The target is bL17, a protein of the large subunit of the bacterial ribosome. The site considered here spans helix, strand and loop residues and mixes hydrophobic side chains with polar and charged ones.

Target sequence: MSDLRKLGRRTDHRNAMLRNLVQSLLENGRIITSVTRAKEAQKLAEKMITLAKRGDLHARRQALAYIYNNDVVEKLFDEYGPQYKERNGGYTRVLKMGPRRGDATEMAILELV

The binder is a nanobody, a single antibody domain whose framework carries the loops CDR1, CDR2 and CDR3. Residues are numbered sequentially along each chain, not by an antibody scheme.

Starting sequence: EVQLLESGGGEVQPGGSLRLSCAASGFTFSTARMSWYRQAPGKQREWVSTINRQGDISYAESVKGRFTISRDNAKNTLYLQMSSLRAEDTAVYYCATSLLPPGSSYGGTFYKYWGQGTLVTVKP

Co-folded model of the target and the binder:
């Protein structure tokens, strides 16, 4: 299967950026990025939290395949899994901050609920 | 200047109760997601409880039913009411939150801020 590889370096760069944003969110609990990137990272971060709520070995292996830093995976499973055990979805929110100086990109905070 | 100042720690008999406080300043407390952590001697710091801006609460399994987290946004204070204390609850307790450092602009990174901690000792 090579469909994603056919999309080239732009798609690989975007995927790497999203993985870094998700890792930063889970590590620090909040990040600042563009509204578009925040919404994309939000979906992926919530998938990671859903894995942590399951907490089994397969879920941990899936998270390890996505998140570069193993300490962040431990935090995901030891803290966020239990934190959101009783919540069904909605583990994060996007708070709009308005345009940044320079290029007027719409910025947002992505944070854990 | 971000400050988190824990107080209320002390010695207590098994089955006893204590109320910890965390006085916060230097940031907007009412919108902050606040947490308690603890670190027993020779152990890694572990998460205890979290309360978010809407008042949603979560607890570690080891303290569920015995500890109650709360916040008073008018006083900028986070609380942890501990009851039915056990020897394994002996630890330094820390409050924490994630903030953008003061003076940062767009492109800054949020960091976790910690208080100095307050010691809780449950006597054998």
């Amino acid at each position: 299967m090579s469909d994603l590889r056919k999309l080239g370096r732009r798609t690989d760069h975007r995927n790497a950026m999203l993985r870094n944003l998700v890792q930063s969110l889970l590590e620090n609990g909040r990040i600042i990025t563009s509204v578009t990137r925040a919404k994309e990272a939000q979906k992926l971060a919530e998938k990671m939290i859903t894995l942590a709520k399951r907490g089994d070995l397969h879920a941990r292996r899936q998270a390890l395949a996505y998140i570069y830093n193993n300490d962040v995976v431990e935090k995901l499973f030891d803290e966020y899994g239990p934190q959101y055990k009783e919540r069904n979805g909605g583990y994060t929110r996007v708070l709009k901050m308005g345009p940044r100086r320079g290029d007027a990109t719409e910025m947002a905070i992505l944070e854990l609920v | 200047e971000v400050q988190l100042l824990e107080s209320g720690g002390g010695e207590v008999q098994p089955g006893g109760s204590l109320r910890l406080s965390c006085a916060a300043s230097g940031f907007t407390f009412s919108t902050a997601r606040m947490s308690w952590y603890r670190q027993a001697p020779g152990k890694q710091r572990e998460w205890v409880s979290t309360i978010n801006r809407q008042g949603d609460i979560s607890y570690a399994e080891s303290v569920k039913g015995r500890f109650t987290i709360s916040r008073d946004n008018a006083k900028n204070t986070l609380y942890l009411q501990m009851s039915s204390l056990r020897a394994e609850d002996t630890a330094v307790y820390y409050c924490a939150t994630s903030l953008l450092p003061p003076g940062s602009s767009y492109g800054g990174t949020f960091y976790k801020y910690w208080g100095q901690g307050t010691l809780v000792t449950v006597k054998p």

Every structure and outcome below comes from prediction, and none from measurement. Each mutant is built on and compared with the current lead, which at first is the starting design.

## Mutant 1: S98Q

S98Q, in CDR3, is inferior by the score. The binder's Ser98 hydrogen-bonds to the backbone of target Asn28, rests against target Arg30, and bonds to that arginine through its own backbone. With glutamine the complex cannot be modelled confidently, possibly because the longer side chain fits poorly so near the target's main chain.

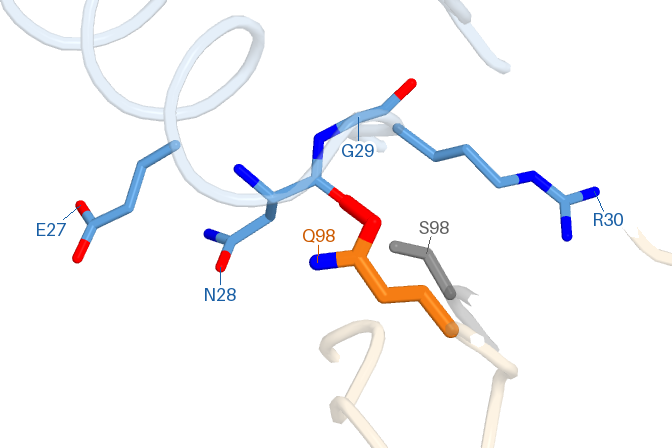
S98Q beside target Glu27, Asn28, Gly29 and Arg30, with the old side chain gray, the new one orange and target residues blue. Here and below, any dashes link polar atoms that lie close in one sampled model; the text goes by what most predictions agree on, which may be fewer bonds.

## Mutant 2: D56Y + S98Y

The pair D56Y + S98Y is far inferior by the score. In CDR2 it removes Asp56, which forms a salt bridge with target Arg87, and in CDR3 it replaces the small serine with an aromatic ring. No reliable binding arrangement emerges, and the effects of the two changes cannot be separated.

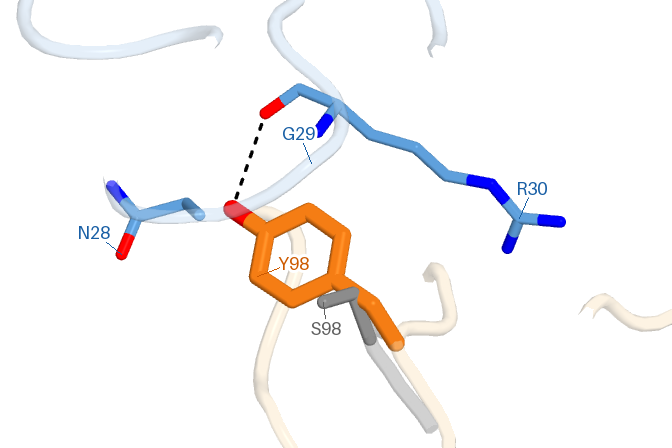
S98Y with target Asn28, Gly29 and Arg30.

## Mutant 3: D56G + G108D

By the score, D56G + G108D is far inferior to the current lead. Glycine cannot supply the salt bridge to target Arg87, while the binder's Gly108, which only grazes target Ile32, becomes charged. The nanobody's placement is now uncertain. Either the missing ion pair or a carboxylate beside a hydrophobic residue could be responsible.

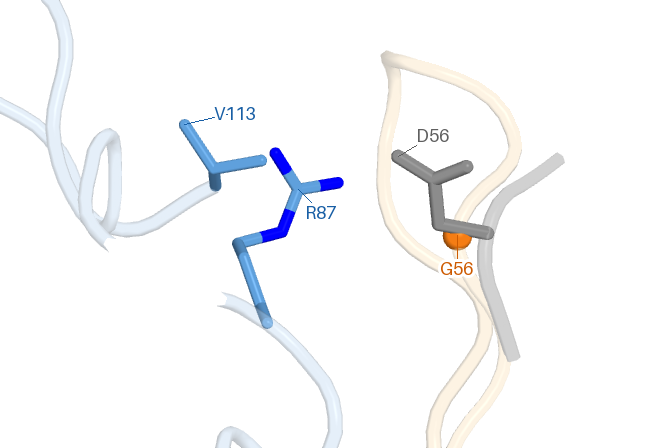
D56G laid onto the earlier design's pose, with target Arg87 and Val113.

## Mutant 4: Y106T + F110L

Y106T + F110L gives a far inferior score. In the current lead, Tyr106 hydrogen-bonds to the backbone of target Met97 and lies against target Met97, Pro99, Arg100 and Met107. The binder's Phe110 covers target Arg30, Ile31, Ile32 and Ile109. Both CDR3 rings give way to smaller side chains with less packing surface, which may explain why no dependable complex is predicted.

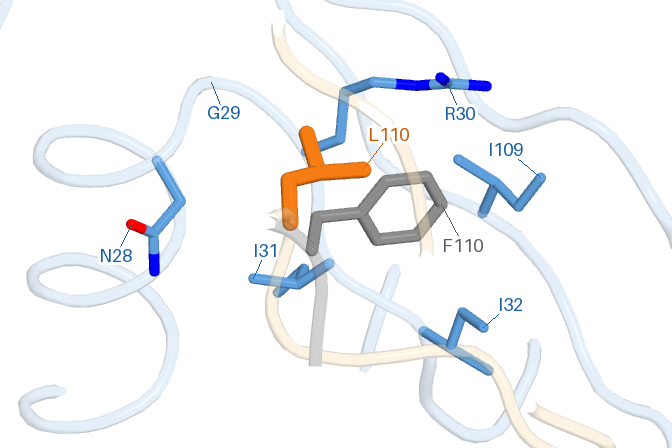
F110L laid onto the earlier design's pose, near target Arg30, Ile31, Ile32 and Ile109.

## Mutant 5: S98H

With S98H the design is inferior by the score. Histidine can form hydrogen bonds, but the model is too uncertain to show it taking over serine's contacts with target Asn28 and Arg30. Polarity alone appears insufficient here, and size probably matters too.

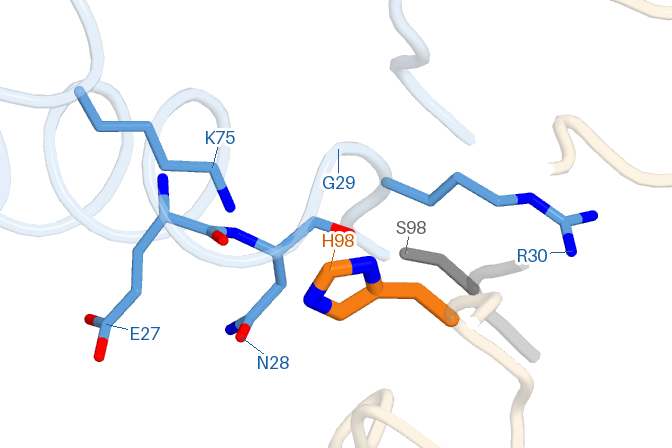
S98H with target Glu27 to Arg30 and Lys75.

## Mutant 6: A32N

A32N, in CDR1, is far superior by the score. The binder's Ala32 has no consistent contact with the target, whereas asparagine hydrogen-bonds to target Arg30. An amide oxygen is a good acceptor for arginine's guanidinium group, and the bond plausibly secures a residue that CDR3 already touches. This mutant becomes the current lead.

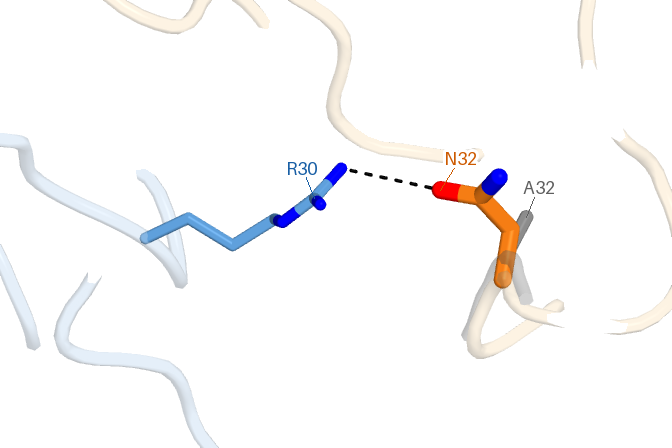
A32N with target Arg30.

## Mutant 7: R53K + S98Q

R53K + S98Q proves inferior by the score. The binder's Arg53 packs against target Arg93, but lysine merely puts a positive charge near it. The binder's Gln98 keeps the backbone bond to target Arg30 but no longer packs there, and it touches target Asn28 without serine's hydrogen bond. Elsewhere, the binder's Arg33 loses its bonds to target Tyr84 and the backbone of target Val113, suggesting that the disturbance spreads beyond the changed residues.

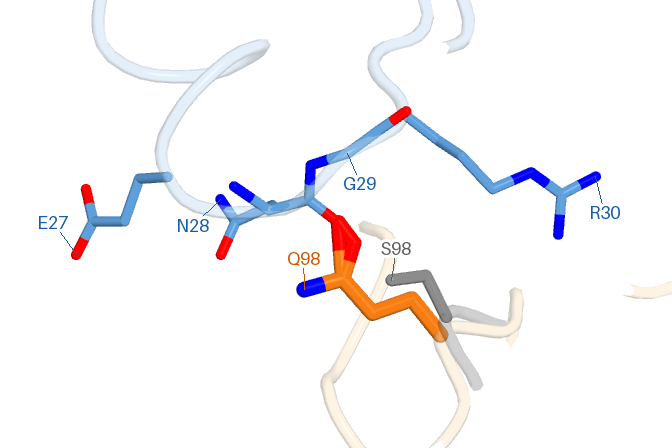
S98Q with target Glu27, Asn28, Gly29 and Arg30.

## Mutant 8: F110M

The single change F110M is far inferior by the score. Phenylalanine's packing on target Arg30, Ile31, Ile32 and Ile109 gives way to a complex with no well-defined arrangement. Methionine is also hydrophobic, so the likely difference is shape: a thin, flexible chain is a poor substitute for a broad, rigid ring.

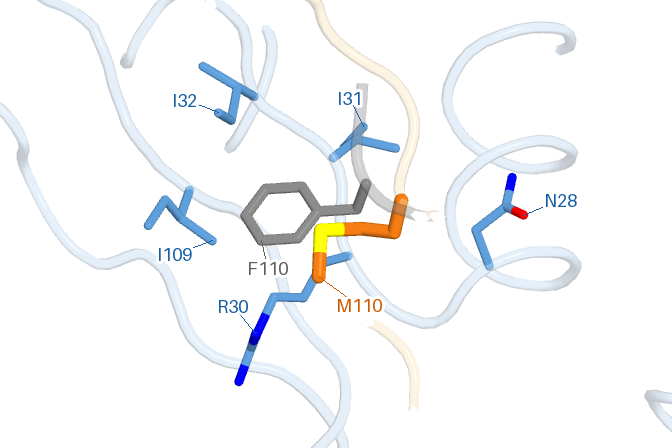
F110M with target Asn28, Arg30, Ile31, Ile32 and Ile109.

## Mutant 9: D56W + K112R

D56W + K112R is superior by the score. At binder position 56, the salt bridge to target Arg87 is exchanged for tryptophan packing against target Tyr84 and Arg87. An indole suits such neighbours, since its face can lie against either an aromatic ring or a guanidinium group. In CDR3, Arg112 adds contact with target Asn28 while remaining near the like charge of target Lys75. This comparison alone cannot divide the credit, and both changes join A32N in the current lead.

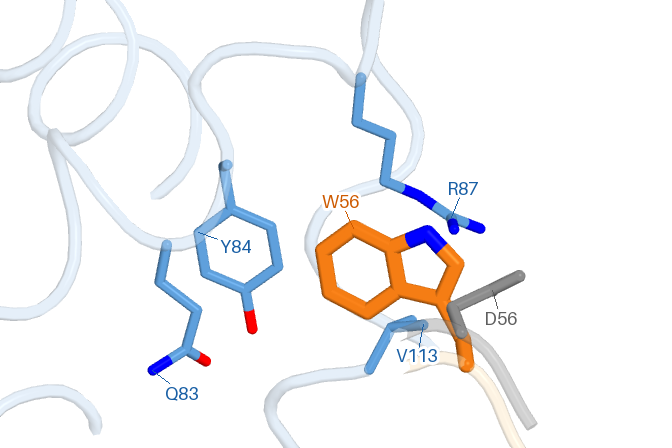
D56W with target Gln83, Tyr84, Arg87 and Val113.

## Mutant 10: S98R

S98R leaves the design far inferior by the score. Serine's close fit against target Asn28 and Arg30 is replaced by no trustworthy arrangement. Bulk is a plausible cause, as with the other replacements here, and a positive charge near target Arg30 may add to the cost.

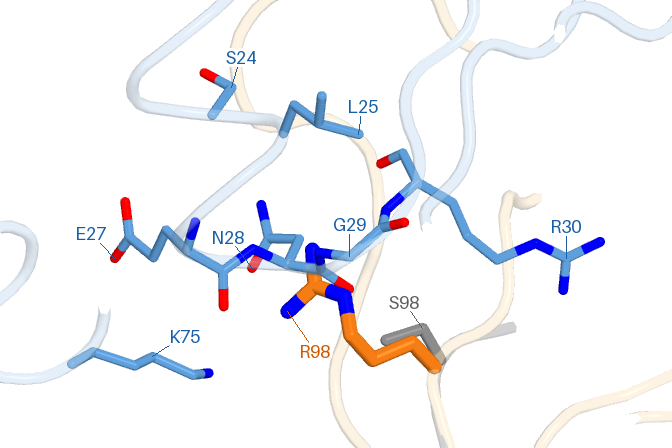
S98R laid onto the earlier design's pose, near target Glu27 to Arg30 and Lys75.

## Mutant 11: R33G + S58A

By the score, R33G + S58A is far inferior. The binder's Arg33 hydrogen-bonds to target Gln83, Tyr84 and the backbone of Val113, and lies against target Leu112. The binder's Ser58 touches target Gln83. With both side chains cut back, the model finds no convincing placement. The arginine's wider reach makes its loss the likelier cause, although neither change is tested alone.

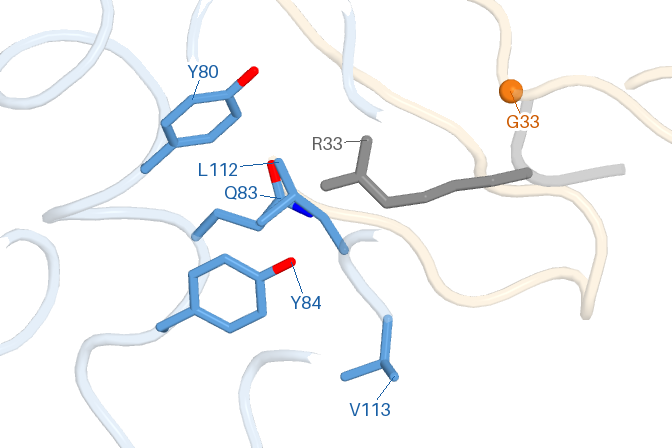
R33G with target Tyr80, Gln83, Tyr84, Leu112 and Val113.

## Mutant 12: Q54E

Q54E, in CDR2, earns a superior score. Glutamine's hydrogen bond to target Arg93 becomes a salt bridge. Glutamate has almost the same size and shape, so the gain probably comes from its negative charge. The change is carried into the current lead.

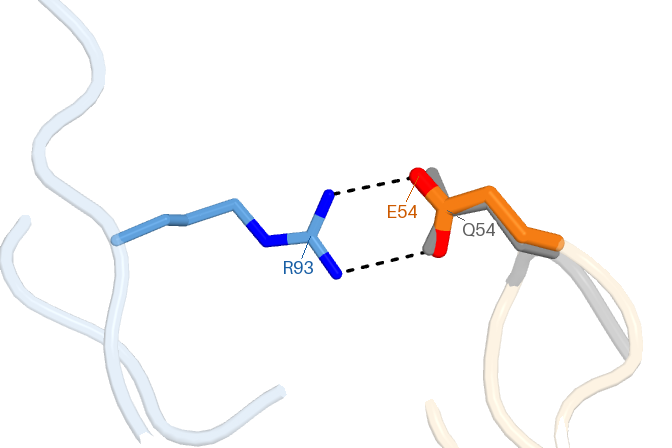
Q54E with target Arg93.

## Mutant 13: F110Y

F110Y is about level with the current lead by the score. Tyrosine keeps the backbone hydrogen bond that the binder's Phe110 now makes to target Asn28, along with the packing on target Arg30, Ile31 and Ile32. Contact with target Ile109 lapses at no evident net cost. The shared ring seems to be what matters, and the current lead keeps phenylalanine.

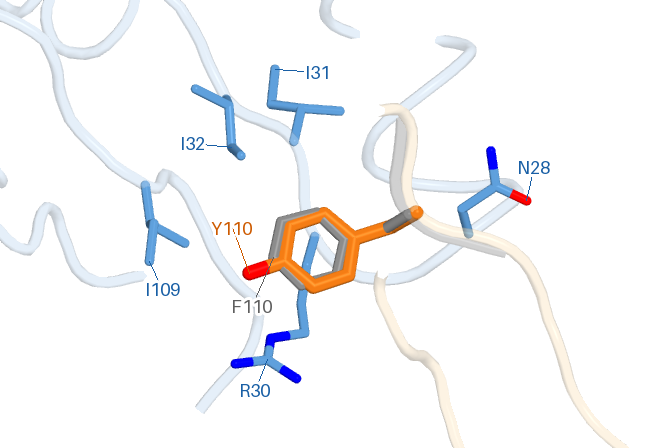
F110Y with target Asn28, Arg30, Ile31, Ile32 and Ile109.

## Mutant 14: E54R

The charge reversal E54R is far inferior by the score. The salt bridge with target Arg93 is replaced by neighbouring positive charges, and the binder's Arg112 also loses contact with target Asn28. Binder position 54 thus ranks negative above neutral and, by implication, neutral above positive, as electrostatics would suggest.

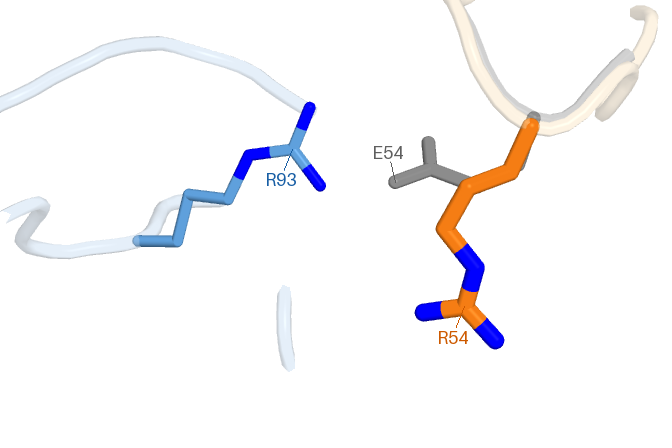
E54R with target Arg93.

## Mutant 15: S58R + F110M

Together, S58R + F110M give a far inferior score. A long, charged side chain replaces the serine beside target Gln83, the ring over target Ile31 and Ile32 is removed, and the predicted complex becomes unreliable. F110M is already very costly alone in an earlier lead, so little can be concluded about S58R.

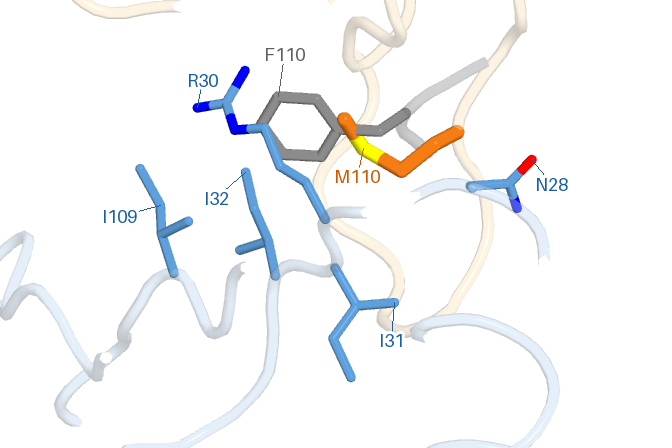
F110M with target Asn28, Arg30, Ile31, Ile32 and Ile109.

## Mutant 16: R112K

R112K leaves the score essentially unchanged. The restored lysine gives up the contact with target Asn28 and still sits near target Lys75. Because this undoes half of mutant 9 without a clear penalty, D56W probably accounts for that earlier gain. Arg112 stays in the current lead.

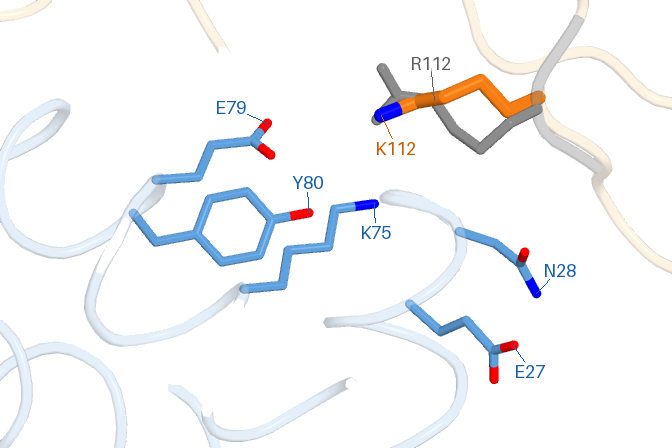
R112K with target Glu27, Asn28, Lys75, Glu79 and Tyr80.

## Mutant 17: F110Q

F110Q is far inferior by the score. Glutamine makes no lasting contact with the target, losing both the ring's packing and the backbone bond to target Asn28. The interface also shifts: the binder's Leu100 gains contact with target Arg30 and Ile109, its Thr50 meets target Gln83, and its Ser98 stops packing against target Arg30. A polar amide appears ill suited to this largely hydrophobic patch, and the new contacts do not compensate.

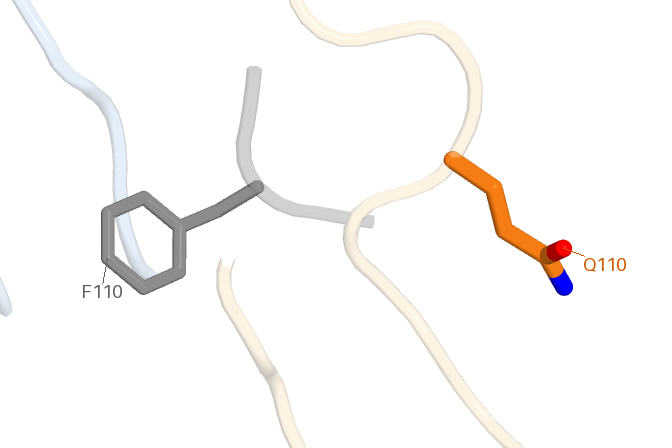
F110Q with the old binder laid onto the new pose and no target residue near enough to draw.

## Mutant 18: T50P + G108N

T50P + G108N is comparable to the current lead by the score. The binder's Pro50 and Asn108 settle against target Gln83 and Ile32 respectively, which the old residues only brush. The binder's Trp47 and Ser58 gain hydrogen bonds to the target backbone at Asp78 and Gln83, and its Trp56 reaches target Gln83, while its Arg33 leaves target Leu112. The contacts do not explain the lack of improvement, and neither change is kept.

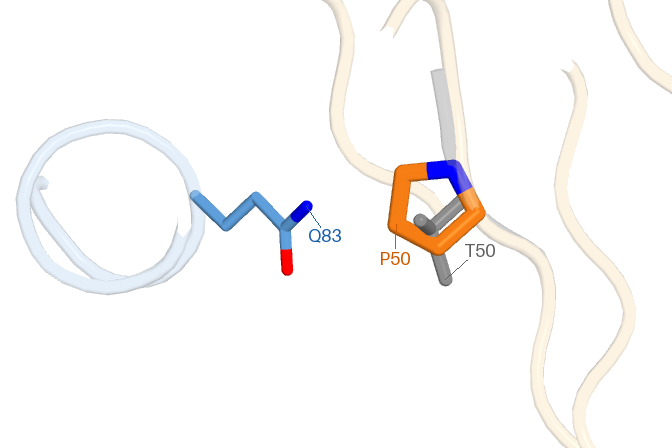
T50P with target Gln83.

## The resulting design

The best design overall is mutant 12, which carries A32N + Q54E + D56W + K112R. It is far superior to the start by the score, and its interface is predicted with confidence.

Final sequence: EVQLLESGGGEVQPGGSLRLSCAASGFTFSTNRMSWYRQAPGKQREWVSTINREGWISYAESVKGRFTISRDNAKNTLYLQMSSLRAEDTAVYYCATSLLPPGSSYGGTFYRYWGQGTLVTVKP

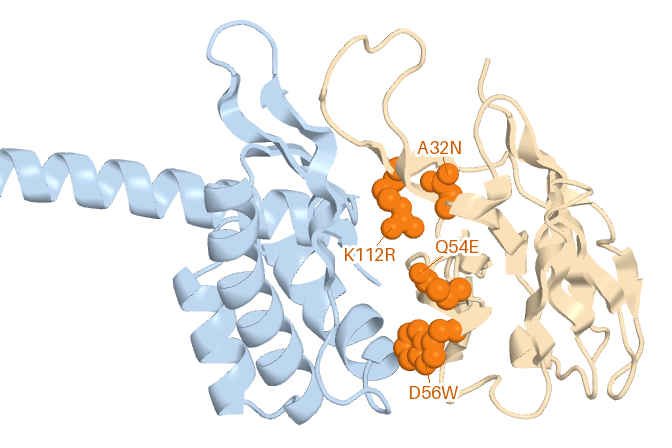
The whole final complex, with the target pale blue, the binder pale orange and the side chains that differ from the start as orange spheres.

The predictions favor a binder that surrounds target Arg30 and its neighbours with complementary side chains: an asparagine at binder position 32 for hydrogen bonding, a small serine at 98 against the target backbone, and phenylalanine or tyrosine at 110 over the adjoining isoleucines. In CDR2 they favor glutamate at 54, opposite target Arg93, and probably tryptophan at 56, against target Tyr84 and Arg87. The binder's Arg33 also appears worth keeping, though the evidence comes from paired changes.

The framework contributes to the modelled interface as well, with Tyr37 meeting target Glu79, Trp47 lying on the same helix and Lys64 pairing with target Glu86, but none of these is varied. Binder position 112 accepts lysine or arginine, and T50P + G108N is tolerated. The predictions argue against larger side chains at binder position 98, a positive charge at 54, and any loss of the aromatic ring at 110, even to another hydrophobic residue.